# Side-chain replacements in a minibinder against ferric uptake regulation protein

The target was the bacterial ferric uptake regulation protein.

Target sequence: MRTDRWFSDVEEYVKNAGHFRIHDILLLMNQGGLSISRASVYRAIDKLLKSGKIVQVSNGKERYFEYVQEKIHYHFRCKKCGKLLEFFFENIEKAIKESSRKLKIILTDQKLVLEGYCSRCSRVRK

Starting binder sequence: QPPLEPTVVRKDGGLEATIRADGKQVAKGYMDKNFDIVISLARNDDFEFQMDIVIKAIRSLYEGLQ

Predicted starting complex, target first:
Amino acid sequence: MRTDRWFSDVEEYVKNAGHFRIHDILLLMNQGGLSISRASVYRAIDKLLKSGKIVQVSNGKERYFEYVQEKIHYHFRCKKCGKLLEFFFENIEKAIKESSRKLKIILTDQKLVLEGYCSRCSRVRK
Amino acid sequence: QPPLEPTVVRKDGGLEATIRADGKQVAKGYMDKNFDIVISLARNDDFEFQMDIVIKAIRSLYEGLQ
Repeated sequence: MRTDRWFSDVEEYVKNAGHFRIHDILLLMNQGGLSISRASVYRAIDKLLKSGKIVQVSNGKERYFEYVQEKIHYHFRCKKCGKLLEFFFENIEKAIKESSRKLKIILTDQKLVLEGYCSRCSRVRK
Repeated sequence: QPPLEPTVVRKDGGLEATIRADGKQVAKGYMDKNFDIVISLARNDDFEFQMDIVIKAIRSLYEGLQ
């Protein structure tokens, strides 16, 4: 039981890390006062990968990871300027979560793609 | 802001929502079998109203599953 303590601690940091590199977890935990070894972090991360609790995300040049949970991947394209970006808008997430929970739908990897006009290209509000 | 009027139909194994304001289409959305959603706004409205339209489309797509 005591040997499982580091796994649970690593998982807790990973859950809150957003997009992370493995080294980032080591730094965060040591800054938080936990004297955890590099080997212990890597073993926990490997276990999370093998169980599907984290996934690798694309970045072009570096490996990043994120914890798999109920989350929506947001992509936005501006129809005027063409800017493509990931975004988060609290009211949209709230609407999705309320609607899916009413229907008992678990959204572990949903994608939401919006094509509209970004705040810079949209009409000015009076 | 005018009231938003949704229409939801089955299309290509998923659901398609059309959102109208004052009889004019302001957005179209589609939700597939995996619950992935695409929404395209047809009109350049102020940003907050665009988001209200998006929210209406999302809720209408989920209501159409019932």

Every structure and binding outcome here was a computed prediction, not a measurement.

## The helix and its neighbouring loop

Trial 1 checked D46Q/Q50D/R59Q in silico, and it looked like a downgrade. On the binder's helix, R59 had formed a salt bridge with target E98 and rested against A95, whereas the neutral Q59 only grazed S99. Binder D46 had touched target R125, and binder Q50 had hydrogen-bonded to the backbone of target Y117; neither successor held a lasting contact. Any of these losses could have mattered. The starting design remained the template, the best design so far and the basis for the next trial.

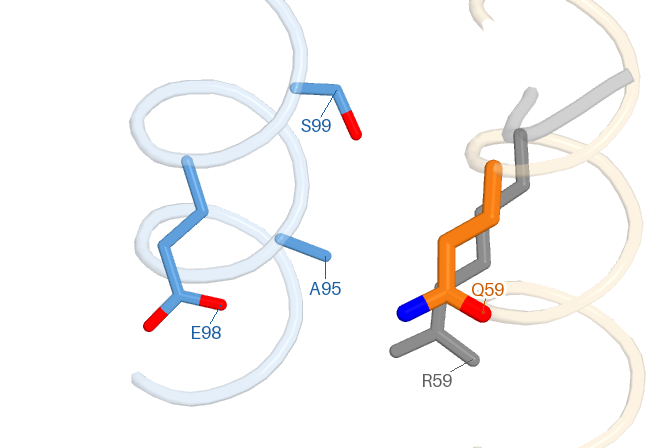
R59Q beside target A95, E98 and S99, with the old side chain in gray, the new one in orange and target residues in blue. These views use one predicted model apiece and draw its polar contacts as dashes; the text follows the consensus of the predictions, so the two can differ.

With S40Q/Q50M/Y62L in trial 2, the binder was predicted to hold the target more loosely. Helix residue Y62 had spread across target I96, S99, S100, L103 and I105 and hydrogen-bonded to Q110, while the smaller leucine met only S99 and L107. Binder Q40 preserved a hydrogen bond to target E115, but M50 let go of target Y117. Poorer coverage of the patch around position 62 was one plausible cost.

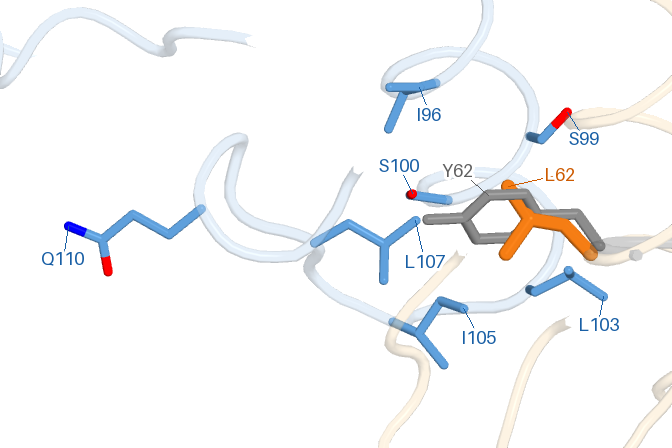
Y62L among target I96, S99, L103, I105 and L107.

The binder carrying D36K/R43K/Y62K, in trial 3, underperformed the template in predicted binding. Its K62 hydrogen-bonded to target S100 and Q110 but no longer reached the hydrophobic I96 and I105. On the binder's fourth strand, K36 lost a hydrogen bond to the backbone of target K111 and brought a positive charge toward that lysine. New contacts from loop residue K43 to target Y117 and S122 apparently did not compensate.

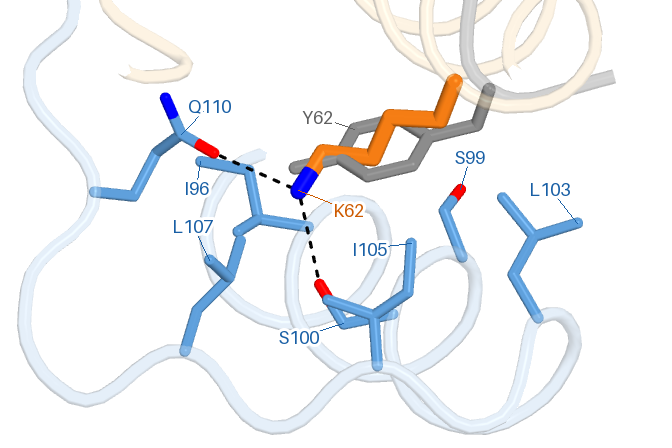
Y62K with target S99, S100, L103 and Q110.

In trial 4, the computed affinity of D36N/Q50M/Y62F came out ahead, and this variant became the template. Binder F62 kept an aromatic ring against target S99 and L103, without the hydroxyl that had bonded to Q110. Binder N36 leaned on target K111, and M50 had no stable partner. Elsewhere, binder N44 gained hydrogen bonds to target S122 and the Y117 backbone. All three replaced positions lost contacts, so the gain had no clear structural explanation or single source.

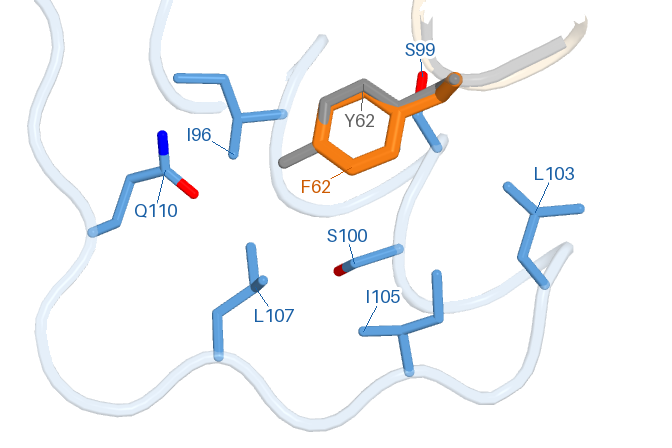
Y62F with target I96, S99, L103 and Q110.

Modelled binding after R43E, in trial 5, was on par with that of the template, which was kept. The loop arginine had made no lasting contact, whereas glutamate lay against target Y117 and V124 and hydrogen-bonded to the R123 backbone. Meanwhile, binder N44 lost its bonds to target Y117 and S122, suggesting that the loop had exchanged one attachment for another.

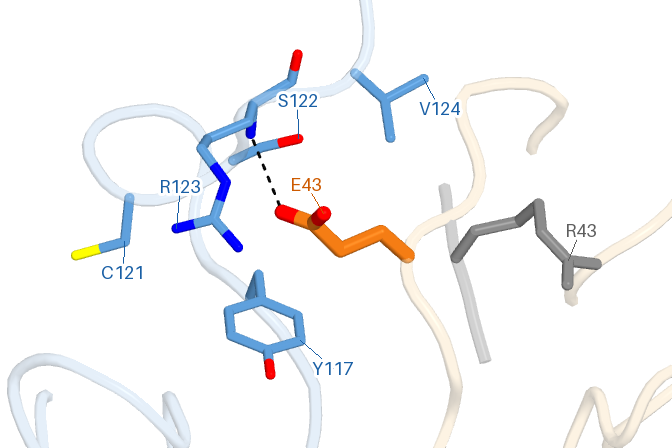
R43E near target Y117, S122, R123 and V124.

## Hydrophobic positions on the strand and helix

In trial 6, F35S/L41Q/V54D sharply decreased predicted affinity, and the binder could not be placed reliably on the target. Strand residue F35 had covered target I105 and L107, the backbone of binder L41 had bonded to target K79 and E115, and helix residue V54 had sat against target I92 and L114. Making all three polar probably undermined the hydrophobic interface, where a charge such as aspartate is costly to bury.

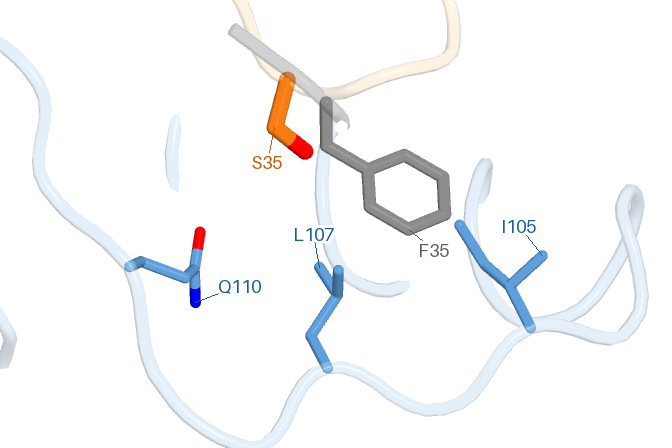
F35S beside target I105, L107 and Q110.

Trial 7 tested F62L alone, and the prediction was a downgrade. Leucine still touched target S99 and L103 and even added L107, but binder L65 lost target L103, and binder M51 lost target I92. With no other replacement involved, this suggested that a flat ring seated the helix better than a branched side chain did.

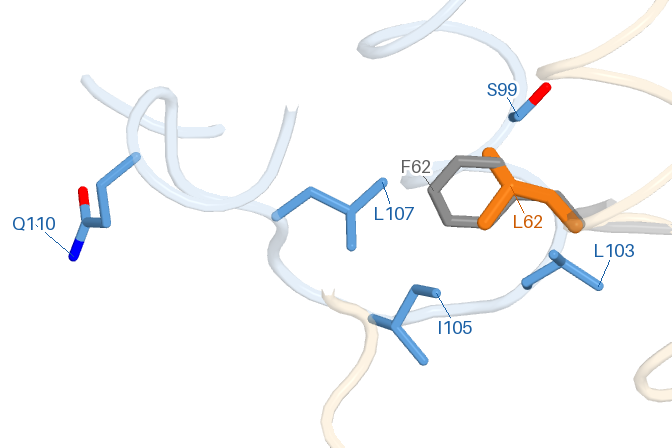
F62L with target S99, L103 and L107.

Once N44L/I58M/F62W was introduced in trial 8, the binder was expected to bind far more loosely, and no trustworthy arrangement of the complex emerged. Leucine could not reproduce the side-chain hydrogen bonding available to binder N44, whose partners had been target Y117 and S122. On the helix, methionine and the bulky tryptophan may have fitted poorly near target I96 and L103, though there were no reliable contacts to confirm it.

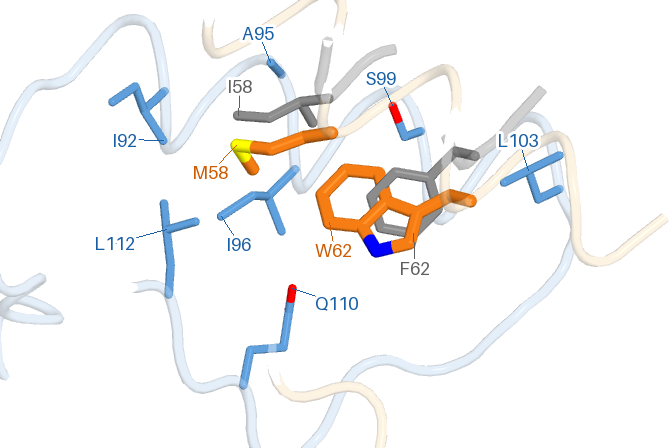
F62W and I58M among target I96, S99, L103 and L112.

Trial 9 gave the binder N36H/F47W/I58L, which fell short of the template in modelled binding. Each position kept its partner: H36 met target K111, W47 met target F89, and L58 met target I96. Binder F62 even gained target I105 and L107, so the contacts did not explain the decline.

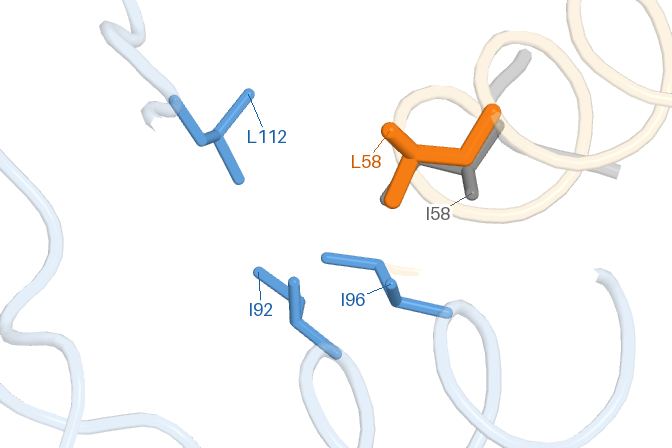
I58L beside target I92, I96 and L112.

## The polar side of the strand

In trial 10, the predicted affinity of S40D came out ahead, making this variant the template. Serine had hydrogen-bonded to target K79, and aspartate turned that link into a salt bridge. The new negative charge also lay close to target E115, but attraction to the lysine appeared to outweigh that repulsion.

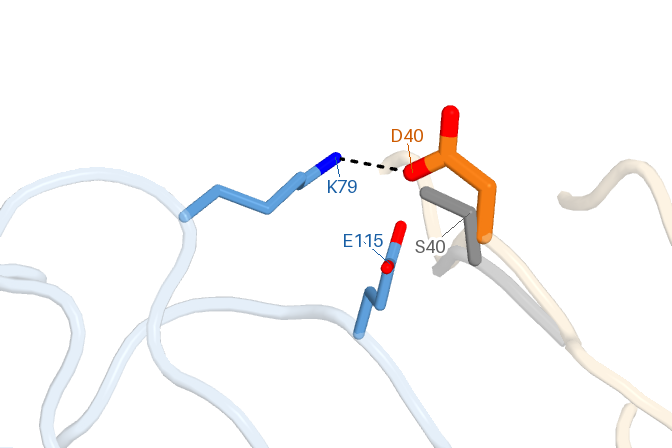
S40D with target K79 and E115.

Computed binding after N36E, in trial 11, was worse than that of the template. In that template, binder N36 hydrogen-bonded to the backbone of target K111, whereas glutamate lay against the same lysine and formed a salt bridge with it. A charge pair between long, flexible side chains may have been worth less here than a short amide's bond to the backbone.

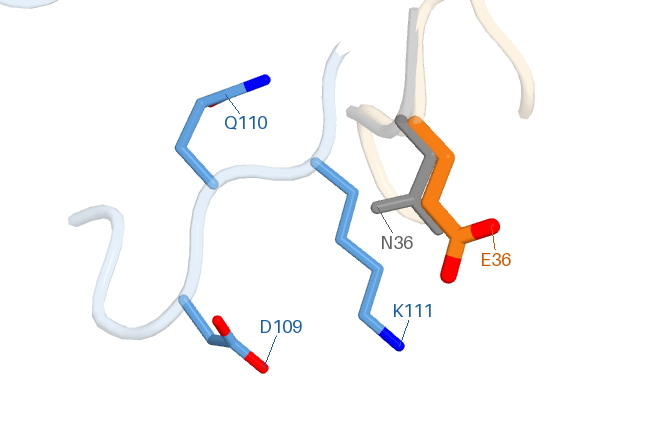
N36E near target D109, Q110 and K111.

## The paired strand and its surroundings

In trial 12, I37L/N44V/I55Y greatly reduced modelled affinity. Binder L37 preserved the backbone hydrogen bonds that paired the strand with target K111 and V113, and still touched L112. In the loop, V44 gave up the asparagine's contacts with target G116 and Y117, while on the helix Y55 kept target A95 but lost N91. The visible losses thus lay outside the strand, although no replacement was tested separately.

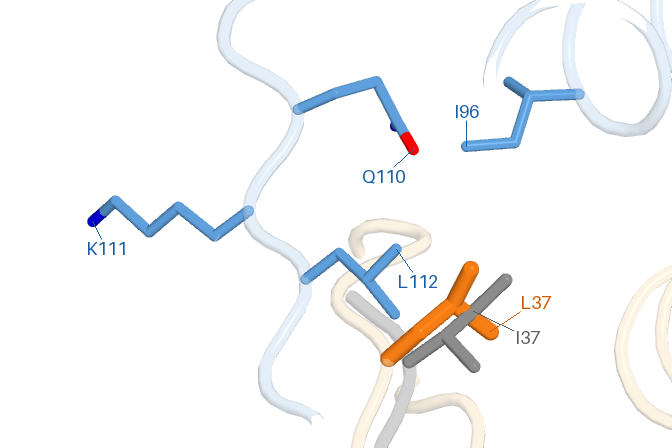
I37L with target I96, K111 and L112.

Trial 13 examined F35N/N44D/I55V in silico, and it looked like a large downgrade. Binder N35 left target I105 and L107 and merely brushed Q110 and K111. Binder D44 exchanged target G116 and Y117 for S122, and V55 touched target N91 and I92 instead of N91 and A95. Uncovering the hydrophobic pair beneath position 35 was a likely contributor.

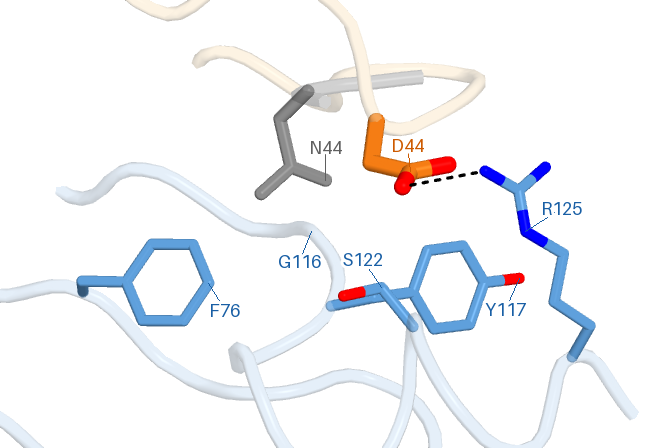
N44D near target G116, Y117 and S122.

With F35L alone in trial 14, the binder was predicted to bind more loosely. Leucine retained target L107 and the backbone hydrogen bond to Q110 but did not reach I105. Further along the binder, R43 gained target contacts as N44 lost its own. Hydrophobicity alone seemed insufficient at position 35, where a ring could span both I105 and L107 of the target.

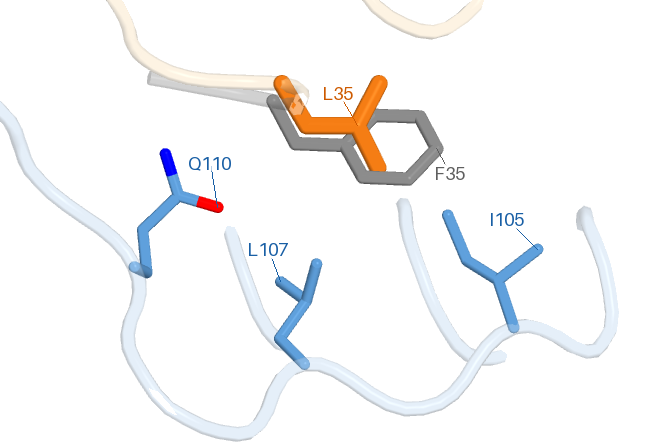
F35L beside target I105, L107 and Q110.

The binder carrying A42L/F47Y/F62L, in trial 15, lagged far behind the template in predicted binding. Its L62 held target L103 but lost S99, Y47 stayed on target F89, and L42 found no stable partner where alanine had only skimmed the surface. Binder N36 and L41 also lost hydrogen bonds to target K111 and K79, respectively. F62L had been unfavourable alone, but the larger drop could not be assigned to it.

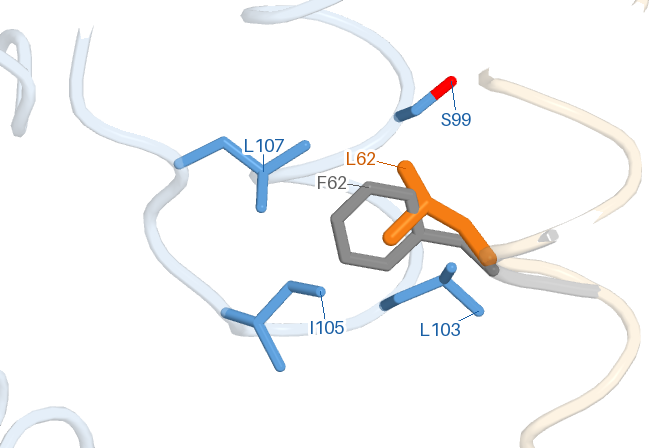
F62L with target S99, L103, I105 and L107, the old binder superimposed on the new pose.

In trial 16, the computed affinity of L41M/N44L/I58L came out far behind. Binder M41 stayed paired with target E115 but lost its backbone bond to K79, and binder L44 detached from target G116 and Y117. Although L58 added target L112, binder F35 and N36 lost their hydrogen bonds, suggesting that the strand had loosened at both ends.

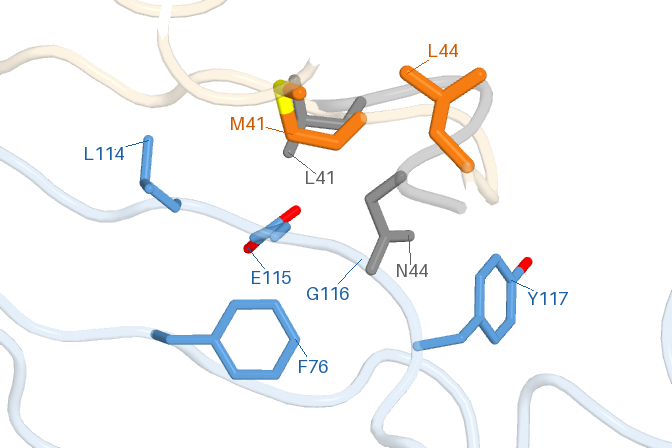
L41M and N44L along target L114, E115, G116 and Y117.

Predicted binding after F35Y/R43E/D52N, in trial 17, was better, and all three replacements passed into the template. Binder Y35 kept a ring across target I105 and L107, while the backbone bond to target Q110 shifted to binder N34. Binder E43 hydrogen-bonded to target S122 as N44 lost its contacts, and helix position 52 had no steady partner before or after. R43E had made no clear difference on an earlier template, and the source of this gain remained unresolved.

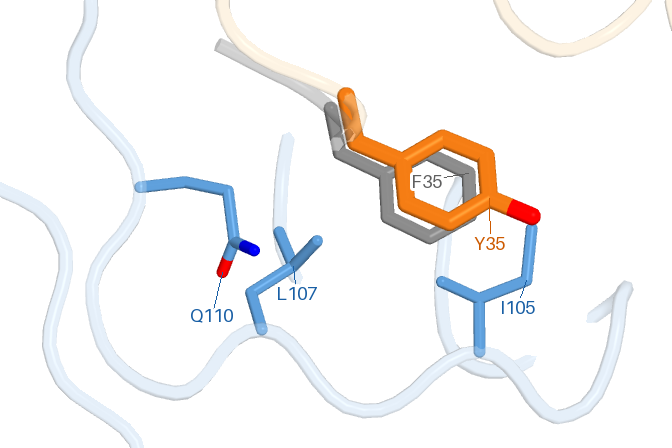
F35Y beside target I105, L107 and Q110.

In trial 18, Y35F/N36D/D40S lowered predicted affinity. These replacements restored three starting residues. Binder F35 still covered target I105 and L107, and D36 still bonded to the backbone of target K111, but S40 offered target K79 only a hydrogen bond. Losing the salt bridge was a plausible cause, in agreement with trial 10.

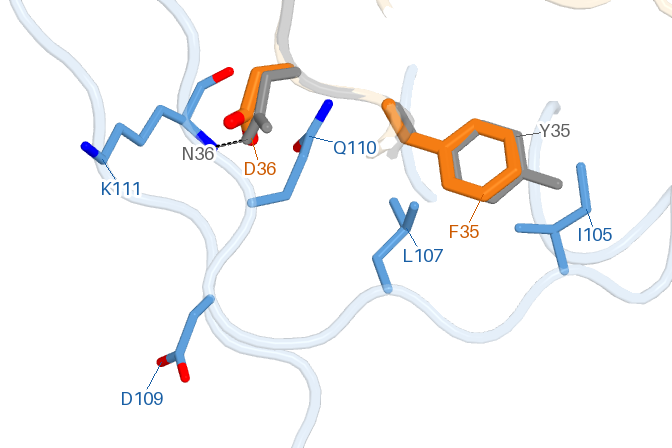
Y35F and N36D with target I105, L107, Q110 and K111.

Trial 19 checked D40Y/F47L/V54Y in silico, and it looked like a severe downgrade, with no dependable model of the complex. Tyrosine at binder position 40 removed the charge that had paired with target K79, and L47 removed the ring that had met target F89. Binder Y54 may also have been too large for the space valine had occupied against target I92 and L114.

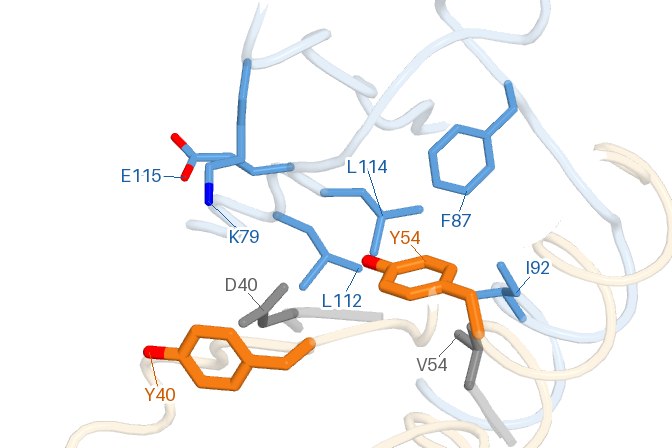
V54Y and D40Y among target K79, I92, L114 and E115.

## The whole interface

The best design overall came from trial 17 and was predicted to bind far better than the start. It carried F35Y/D36N/S40D/R43E/Q50M/D52N/Y62F.

Final binder sequence: QPPLEPTVVRKDGGLEATIRADGKQVAKGYMDKNYNIVIDLAENDDFEFMMNIVIKAIRSLFEGLQ

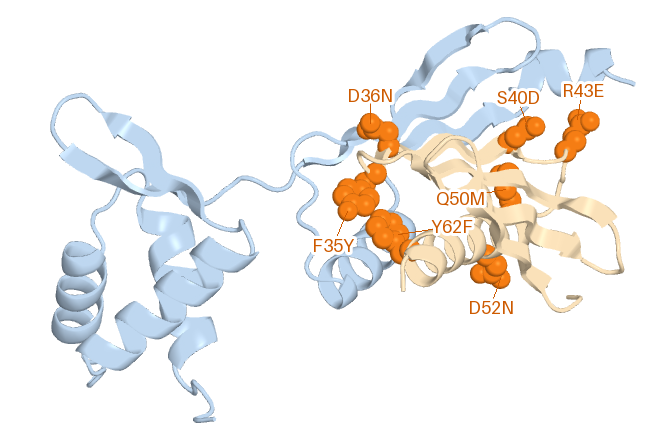
The final complex, with the target in pale blue, the binder in pale orange and side chains that differ from the start as orange spheres.

The predictions favoured a binder whose strand paired through the backbones of I37, I39 and L41 with target K111, V113 and E115. Along that strand, they preferred an aromatic ring at 35 over target I105 and L107, asparagine rather than glutamate at 36, and aspartate at 40 facing target K79.

On the binder's helix, they favoured phenylalanine at 62 against target S99 and L103. The hydrophobic F47, M51, V54, I55 and I58 were all retained, covering a target surface that included F89, I92, A95, I96, L112 and L114.

Single replacements argued against leucine at binder position 35 or 62, and showed that a new salt bridge was no guarantee of better predicted binding. Combined replacements gave less direct warnings against small polar residues at 35, charge or bulk at 54, and lysine or tryptophan at 62. Every variant that replaced binder N44 fared far worse, so keeping it was the cautious choice, although it was never changed alone and held no steady contact in the final model.